# Fitting a nanobody to a cytochrome c-552/DMSO reductase-like domain

Greasy side chains want to be covered, while backbone amides and carbonyls want hydrogen-bond partners. A binder has to satisfy both at this site, a patch of loops and short helices rich in proline, glycine, leucine and methionine, with a few charges mixed in. It belongs to a cytochrome c-552/DMSO reductase-like haem-binding domain-containing protein from Pseudomonadota.

Target sequence: MDSRRVKNVSSYLSPVADVWKGVDAVQVRMTPTPLGMQPTEYIRQSWHDKPYGKVDSLSVGSVHDGKTLALKISWKGVSPDGVDFPDALAVAMPIGEPPPLALMGMPDKPIHILRWTANSSSLSSILSKGIGLSDDGPSIVAAAEAVKQDGSWHLVLTRQLGVGKNIAPLMVGKSTGVGFAVWYGANEERAGIKAFSVDWINLALGA

Starting nanobody (VHH): EVQLVESGGGLVQAGGSLRLSCVASGIPLNYGYTAWYRQPPGNERDWVATILGDFTFYADSVKGRFTVSRDNAKNTLYLQMNSLEPEDTATYYCWDNGKQIWGQGTLVTVSS

Predicted structure:
């Protein structure tokens, strides 16, 4: 998918901003994480006959202004108020050579994750080197704004461009991998019980 | 005490085959996320292959030549290495995600 260069990402911060109508979106197929990949027998037994990963598609558009990347991400599956587990979405990017996305990083191939949850005003930065091996990620200028509309989430996630220690590099005229995960809170989805994009998707930052 | 112990390394001719073993004690390997890494002389440790539950993943450089497998009854991870090349010369390490531990390594030398 292409991130088209625009004058100012500041016009794109709201998911309902009219400027997004001029941005083509791609459909990203989402798949339940295989039950055989869950790390414990308890999790596998708890979920062996319960469907999960119910979000099956994301609509993703992207722009940047040479300083900030914006992703607009939309999906069906807004949980009712008061559920024990929030709806959530994560965006993953490789820091160096990309590992298989399903492995959630490796000791020598970490990934950088920005995670939004519906019950939080802030975006989490996460460094992952394996399943269950998450640390606080690097401090980076990033934000999220989300609205509910007609049973769908519409989320704009922004992150500064640049390079740095443990930061997934984002540079004008370069490409990176992006991976997605979504949790439907009403189904008690959390951790490895989620939907994900399976493979890295190419994101090209237009000049 | 949690340990991973590799064995099966040695000297082998190019084109030959070798099977490495990694015996775990103190943790079960079934349904786990366990991997093989290798460190060529004078270089960084490189990923080789991973088993996660019933799924396997391979570095491009070893696809089609190496096979990772697990014997749950023996609590042992295997790496079957076929069509060995001199570039496969390295110390091979077993790694477990859940406990974040490494084995001590086993040396494989592939002669031309």
């Amino acid at each position: 998918m292409d991130s088209r260069r625009v004058k100012n990402v500041s016009s794109y911060l709201s998911p309902v901003a009219d400027v997004w109508k001029g941005v083509d979106a791609v459909q990203v197929r989402m798949t339940p994480t295989p039950l055989g990949m869950q790390p414990t027998e308890y999790i596998r037994q708890s979920w062996h006959d319960k469907p999960y990963g119910k979000v099956d598609s994301l609509s993703v558009g992207s722009v940047h202004d040479g300083k900030t990347l914006a992703l607009k991400i939309s999906w069906k599956g807004v949980s009712p108020d008061g559920v024990d587990f929030p709806d959530a979405l994560a965006v993953a990017m490789p820091i160096g050579e990309p590992p298989p996305l399903a492995l959630m990083g490796m000791p020598d191939k970490p990934i950088h994750i920005l995670r939004w949850t519906a019950n939080s005003s802030s975006l989490s930065s996460i460094l992952s080197k394996g399943i269950g091996l998450s640390d606080d990620g690097p401090s980076i200028v990033a934000a999220a704004e989300a609205v509910k509309q007609d049973g769908s989430w519409h989320l704009v996630l922004t992150r500064q461009l640049g390079v740095g220690k443990n930061i997934a590099p984002l540079m004008v005229g370069k490409s990176t991998g992006v991976g997605f995960a979504v949790w439907y809170g009403a189904n008690e989805e959390r951790a490895g019980i989620k939907a994900f994009s399976v493979d890295w998707i190419n994101l090209a930052l237009g000049a | 005490e949690v340990q991973l112990v590799e064995s099966g390394g040695g000297l082998v001719q190019a084109g030959g085959s070798l099977r490495l073993s990694c015996v775990a004690s103190g943790i079960p390997l079934n349904y786990g996320y366990t991997a093989w890494y290798r460190q060529p002389p004078g270089n960084e440790r490189d990923w080789v292959a991973t088993i996660l539950g019933d799924f396997t993943f391979y570095a491009d450089s070893v696809k089609g030549r190496f096979t990772v497998s697990r014997d749950n009854a023996k609590n042992t991870l295997y790496l079957q290495m076929n069509s060995l090349e001199p570039e496969d010369t390295a110390t091979y390490y077993c790694w477990d995600n859940g406990k974040q531990i490494w084995g001590q390594g086993t040396l494989v030398t592939v002669s031309s």

Every structure and every effect on binding here comes from computation, not experiment. Residues are numbered sequentially along each chain, without an antibody numbering scheme. Each step changes the baseline, the best nanobody so far.

## Step 1: Y31E/T50L

Which is predicted to bind more tightly, Y31E/T50L or the baseline?

Result: The baseline, by far.

In the baseline, CDR1's Y31 grazes target P39, E41 and R44, while CDR2's T50 rests against target L103. The variant has no reliable modelled placement. Leucine may crowd the space threonine fills, but neither change is tested alone.

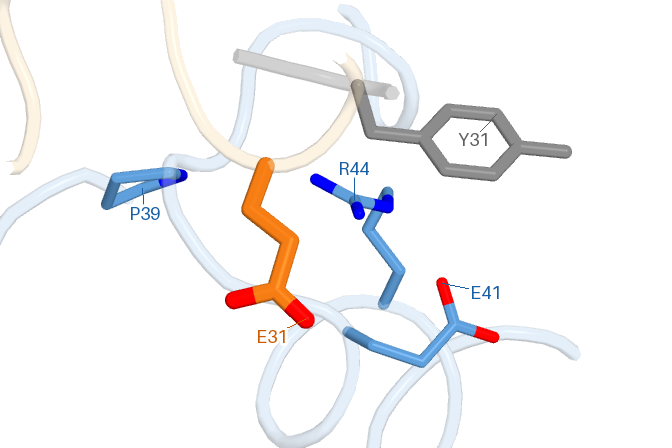
Y31E is shown near target P39, E41 and R44, with the old side chain gray, the new one orange and target residues blue. The close-ups each come from a single predicted structure, whose polar contacts are dashed; the discussion ignores those that don't recur across predictions.

## Step 2: Y31R/D54G/F55V

Is Y31R/D54G/F55V predicted to be a stronger binder?

Result: No, a much weaker one.

CDR2's F55 covers target P34, G36 and M37, and its neighbor D54 skims G36. The variant cannot be placed with confidence. Valine plausibly covers too little of that patch, and arginine may sit poorly near target R44.

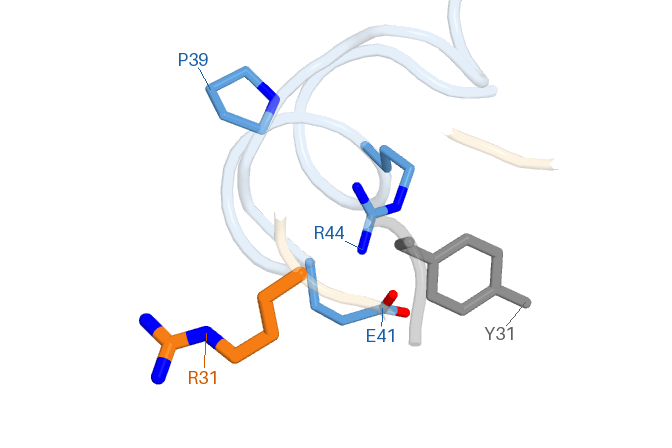
Y31R is laid onto the baseline pose beside target P39, E41 and R44.

## Step 3: Y33L/Q100V

How does predicted binding shift, if at all, with Y33L/Q100V?

Result: Sharply downward.

CDR1's Y33 lies against target L103, G130 and I131 and hydrogen-bonds to the backbone of G105. CDR3's Q100 meets target L133. Both replacements are purely hydrophobic, but with no dependable pose, their effects remain unclear.

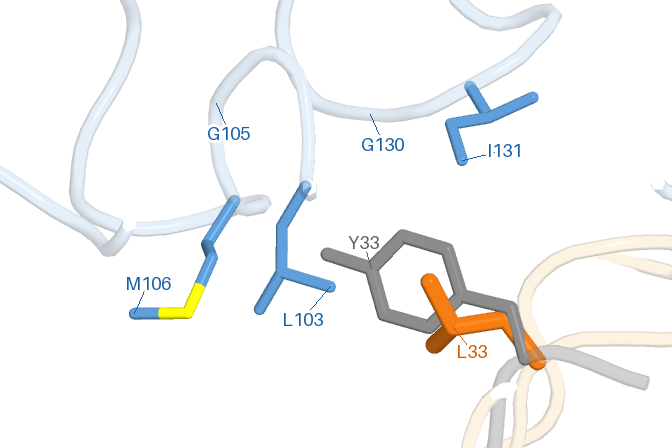
Y33L appears among target L103, G105, G130 and I131.

## Step 4: Y33W/L52F/F57L

What does Y33W/L52F/F57L do to predicted affinity?

Result: It lowers it greatly.

In CDR2, L52 nestles among target M37, L103 and I131, and F57 covers P100 and L103. The variant finds no convincing fit. Enlarging two side chains around target L103 while shrinking another may spoil the match in shape.

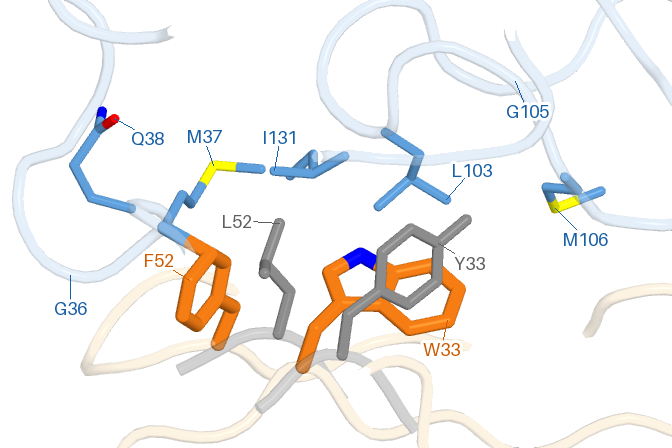
Y33W and L52F are drawn with target M37, L103, G105 and I131.

## Step 5: Y33H/L52Y

What affinity change is expected for Y33H/L52Y?

Result: A large decrease.

The variant's position on the target is uncertain. As in step 4, a ring replaces the binder's L52, suggesting limited room among target M37, L103 and I131, though position 33 changes both times.

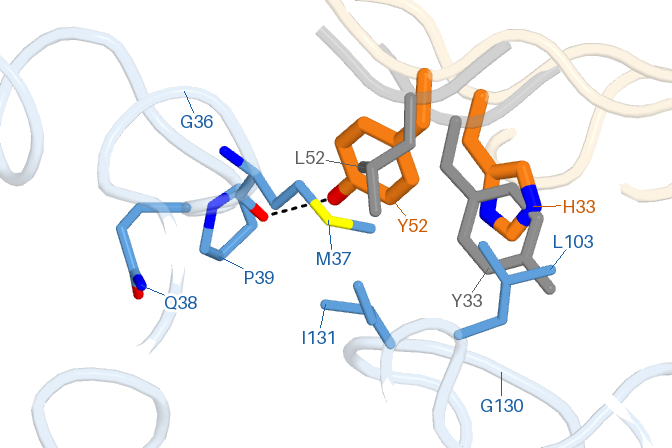
L52Y and Y33H are shown with target M37, L103, G130 and I131.

## Step 6: L52F/G53L/N97D

Is L52F/G53L/N97D predicted to bind more poorly than the baseline?

Result: Yes, far more poorly.

CDR2's G53 brushes target G36. CDR3's N97 contacts target G130 and L133 and hydrogen-bonds to the backbone of I131. No trustworthy pose emerges. Added CDR2 bulk is one suspect, and swapping N97's amide for a charge is another.

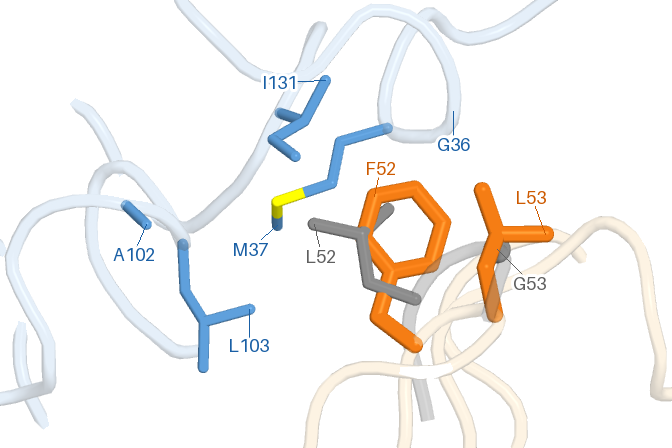
L52F and G53L appear beside target G36, M37, L103 and I131.

## Step 7: Y31R/Y33E/N97H

Between Y31R/Y33E/N97H and the baseline, which has the tighter predicted binding?

Result: The baseline, by a wide margin.

The nanobody shifts. H97 preserves asparagine's contacts, but R31 has no consistent partner and E33 only grazes target L103. Binder F57 gains target M37, while binder L52 leaves L103 and I131, and framework Y37 stops nestling against target D108. A carboxylate is probably a poor cover for the greasy surface that Y33 occupies.

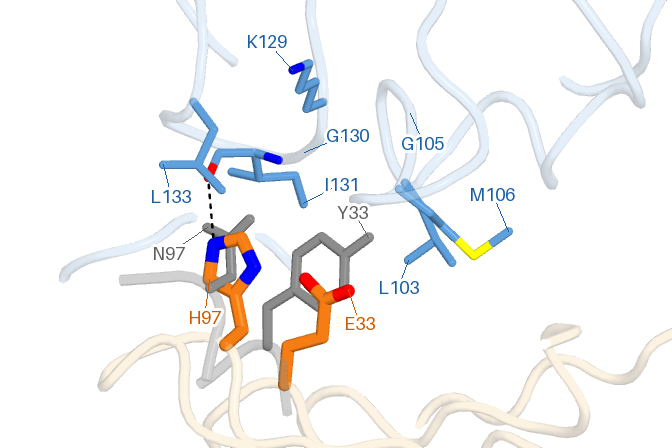
N97H and Y33E are drawn with target L103, G130, I131 and L133.

## Step 8: Y31R/Y33Q/N97E

Should we expect stronger binding from Y31R/Y33Q/N97E?

Result: No, much weaker.

R31 just reaches target P39. Q33 hydrogen-bonds to the backbone of target L103 but gives up tyrosine's hydrophobic contacts. E97 keeps the bond to target I131 and lies against I131 and L133, and binder F57 picks up M37. The hydrogen bonds apparently cannot offset the lost packing.

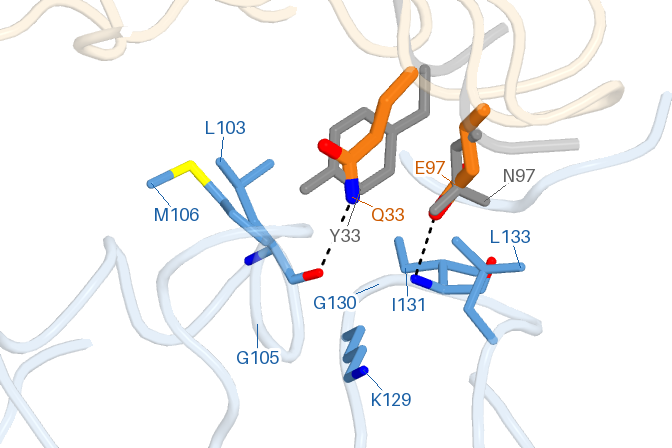
Y33Q and N97E are shown near target L103, G105, I131 and L133.

## Step 9: Y31L/Y33S/N97L

Which way does Y31L/Y33S/N97L move predicted binding?

Result: Steeply down.

The model cannot settle on a placement. Serine offers little of Y33's nonpolar bulk, and leucine's side chain cannot make N97's hydrogen bond to target I131. Either loss could matter, as could the change at position 31.

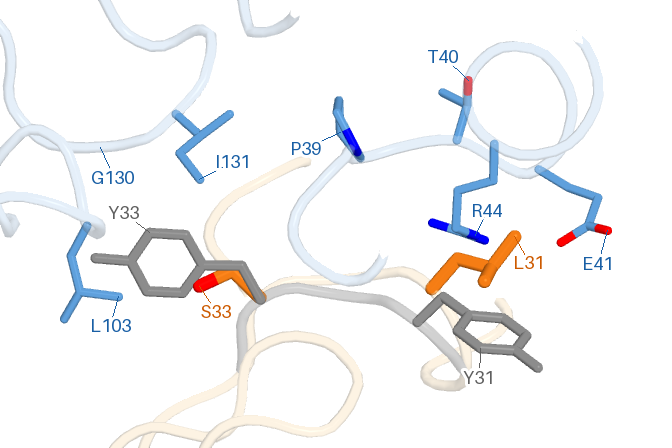
Y33S and Y31L are laid onto the baseline pose near target P39, R44, L103 and I131.

## Step 10: Y31G/Y33F/T50L

What happens to computed affinity with Y31G/Y33F/T50L?

Result: It falls a long way.

Glycine removes a side chain from CDR1, phenylalanine removes Y33's hydroxyl, and leucine again adds bulk beside target L103. Without a credible pose, the contacts cannot say which is responsible.

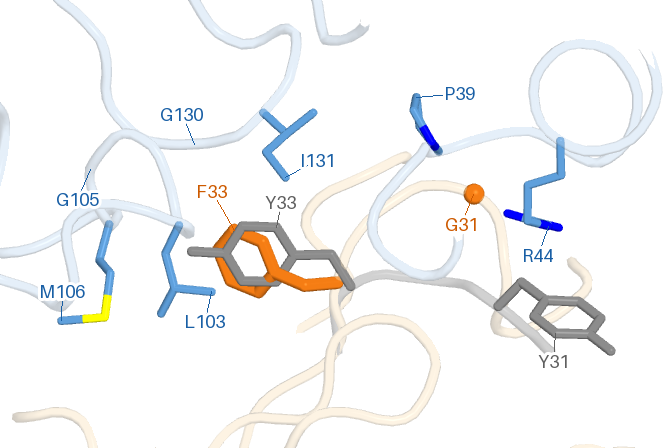
Y33F and Y31G are overlaid on the baseline pose with target P39, R44, L103 and G105.

## Step 11: Y31R/Y33Q/G98K

What is the expected affinity change for Y31R/Y33Q/G98K?

Result: A decrease.

R31 sits close to target R44, where like charges probably repel. Q33 only skims target L103, G105 and I131. CDR3's K98, like the glycine before it, has no lasting contact. Binder F57 gains target M37, but framework W102 loses target P107.

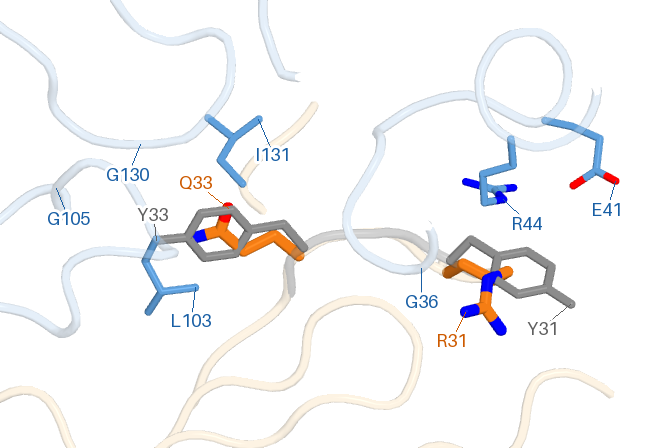
Y33Q and Y31R appear with target R44, L103, G105 and I131.

## Step 12: Y33F/N97W

Is Y33F/N97W a poorer binder than the baseline in the model?

Result: Yes, a poorer one.

The pose moves. F33 lies on target G36, L103 and I131 without the bond to G105. W97 reaches target Q38, P39 and I131 but drops the backbone bond to I131. Binder Y31 gains target L35 and binder L52 gains P34 and G36, while Y37 and T50 lose their partners, target D108 and L103. The new packing seems not to repay these losses.

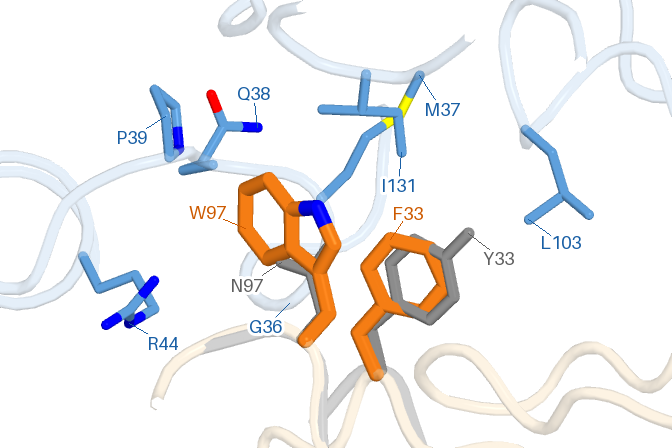
Y33F and N97W are shown with target G36, Q38, P39, L103 and I131, with the old binder laid onto the new pose.

## Step 13: Y31P/T50Y/F55Y

Does Y31P/T50Y/F55Y or the baseline bind more tightly in the prediction?

Result: The baseline does, by a lot.

No well-defined pose is found. Proline constrains CDR1, and F55Y brings a hydroxyl toward target P34 and M37. As in steps 1 and 10, binder T50 grows, hinting at limited space beside target L103.

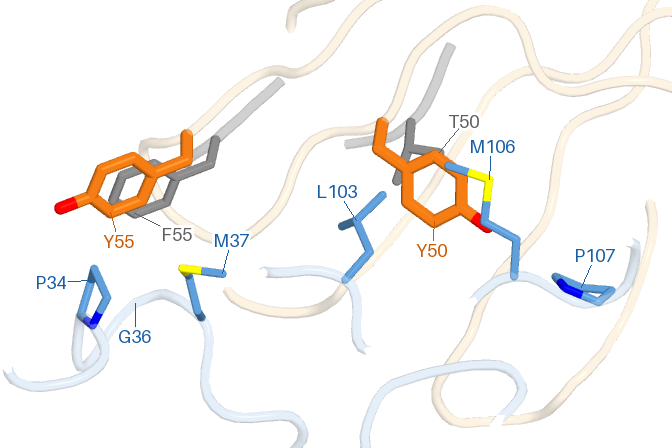
F55Y and T50Y are drawn beside target P34, G36, M37 and L103.

## Step 14: Y31M/N97K

Is Y31M/N97K modelled as a stronger binder?

Result: No, a far weaker one.

The variant's placement is unresolved. Methionine replaces a lightly engaged tyrosine, while lysine brings a charge to where a neutral amide meets target G130, I131 and L133. That charge may be costly to bury.

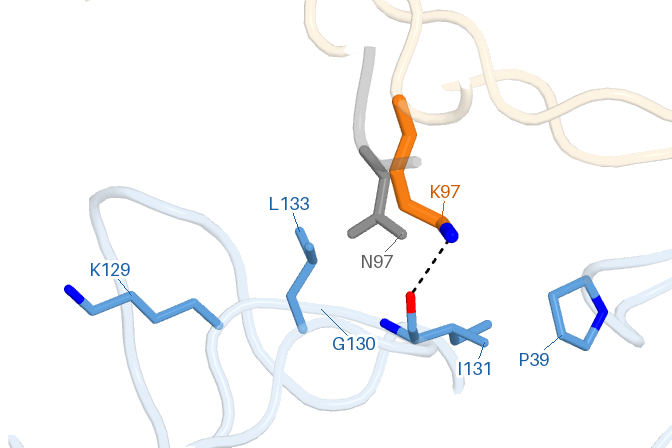
N97K appears near target G130, I131 and L133.

## Step 15: D54S/F55L/F57L

How does computed binding respond to D54S/F55L/F57L?

Result: It shifts strongly downward.

Both CDR2 phenylalanines shrink, along with the D54 change, and no reliable pose remains. As steps 2 and 4 also suggest, aliphatic side chains may not replace broad rings against target P34 and P100.

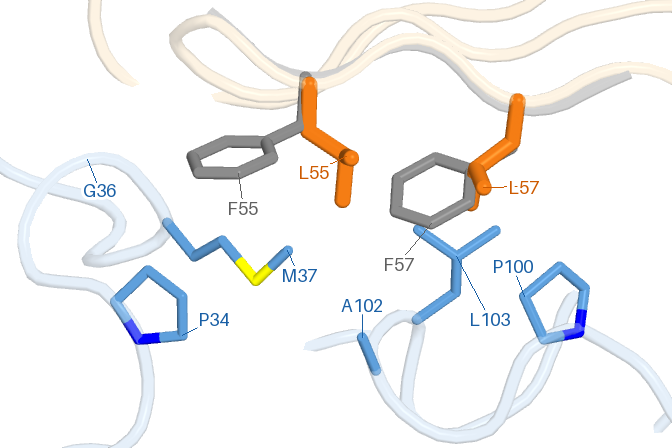
F55L and F57L are laid onto the baseline pose near target P34, M37, P100 and L103.

## Step 16: Y31D/Y33I/N97Q

What does Y31D/Y33I/N97Q do to predicted affinity?

Result: It raises it, and this variant becomes the baseline.

D31 rests against target T40 and hydrogen-bonds to the backbone of E41. I33 gives up tyrosine's bond to target G105 but fits against P39 and I131. Q97 retains the bond to target I131 and the contact with L133.

The backbones of binder N30 and G32 now hydrogen-bond to target R44 and P39, respectively, and binder L52 also reaches P39. Framework Y37 and W102 lose their packing against target D108 and P107.

CDR1's closer grip on target P39 to R44 plausibly outweighs those losses. Credit goes to the combination, since the similar Y31E and Y33L fare badly with other partners.

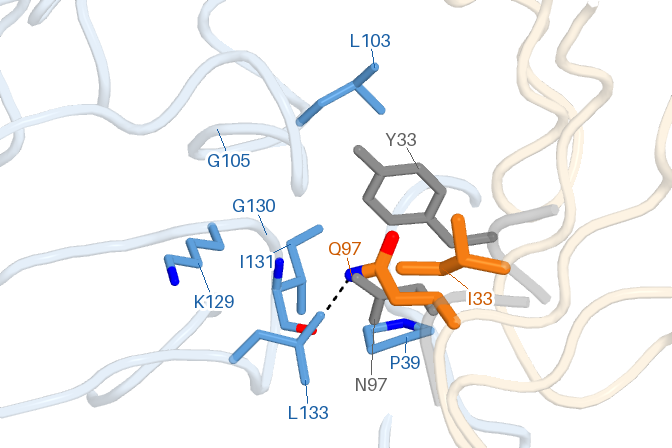
Y33I and N97Q are shown with target P39, L103, G130, I131 and L133.

## Step 17: N30S/G32H

What affinity change is expected when N30S/G32H is added?

Result: An increase, so both changes are kept.

In CDR1, S30 preserves the backbone hydrogen bond to target R44. H32 loses glycine's bond to target P39 and only brushes it, while binder Q97 gains contact with target G130. These small differences do not clearly explain the gain.

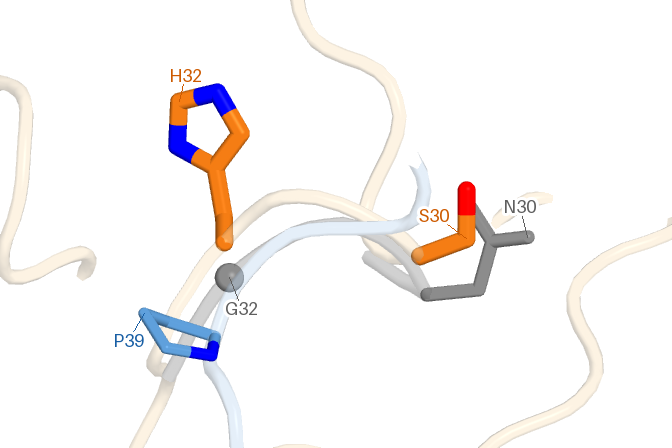
N30S and G32H are drawn beside target P39.

## What this target wants from a binder

The best design carries N30S/Y31D/G32H/Y33I/N97Q. Its modelled interface is confident, and its predicted binding is far better than the starting nanobody's.

Final sequence: EVQLVESGGGLVQAGGSLRLSCVASGIPLSDHITAWYRQPPGNERDWVATILGDFTFYADSVKGRFTVSRDNAKNTLYLQMNSLEPEDTATYYCWDQGKQIWGQGTLVTVSS

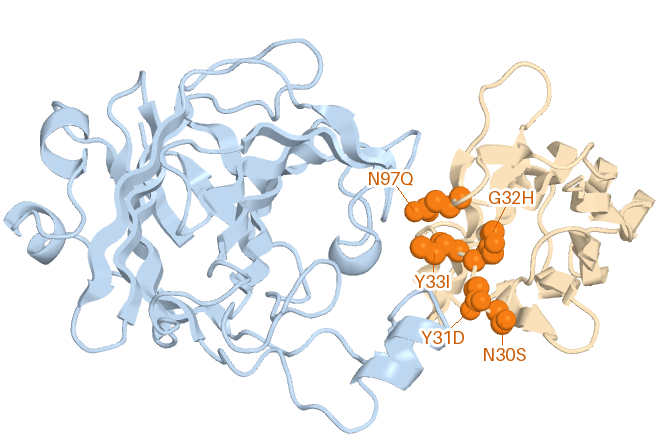
The final complex shows the target in pale blue, the binder in pale orange and the side chains that differ from the start as orange spheres.

The predictions favor a hydrophobic core in CDR2: a small T50 against target L103, leucine at 52 among M37, P39, L103 and I131, and phenylalanines at 55 and 57 over P34 and P100. Binder W47 covers target P100 and M106, and binder W95 covers P107 and L133, though neither is varied here.

Around that core, they favor hydrogen bonds, mostly to the target's backbone. Binder D31 bonds to E41, a neutral amide at 97 bonds to I131, and the binder's own backbone at 30 and 54 bonds to R44 and G36. Alongside D31 and Q97, a compact isoleucine at 33 suits target P39 and I131.

The predictions disfavor larger side chains at binder positions 50 and 52, smaller ones at 55 and 57, arginine at 31, strongly polar residues at 33, and charge at 97. Because every step combines changes, these are patterns across variants rather than isolated effects.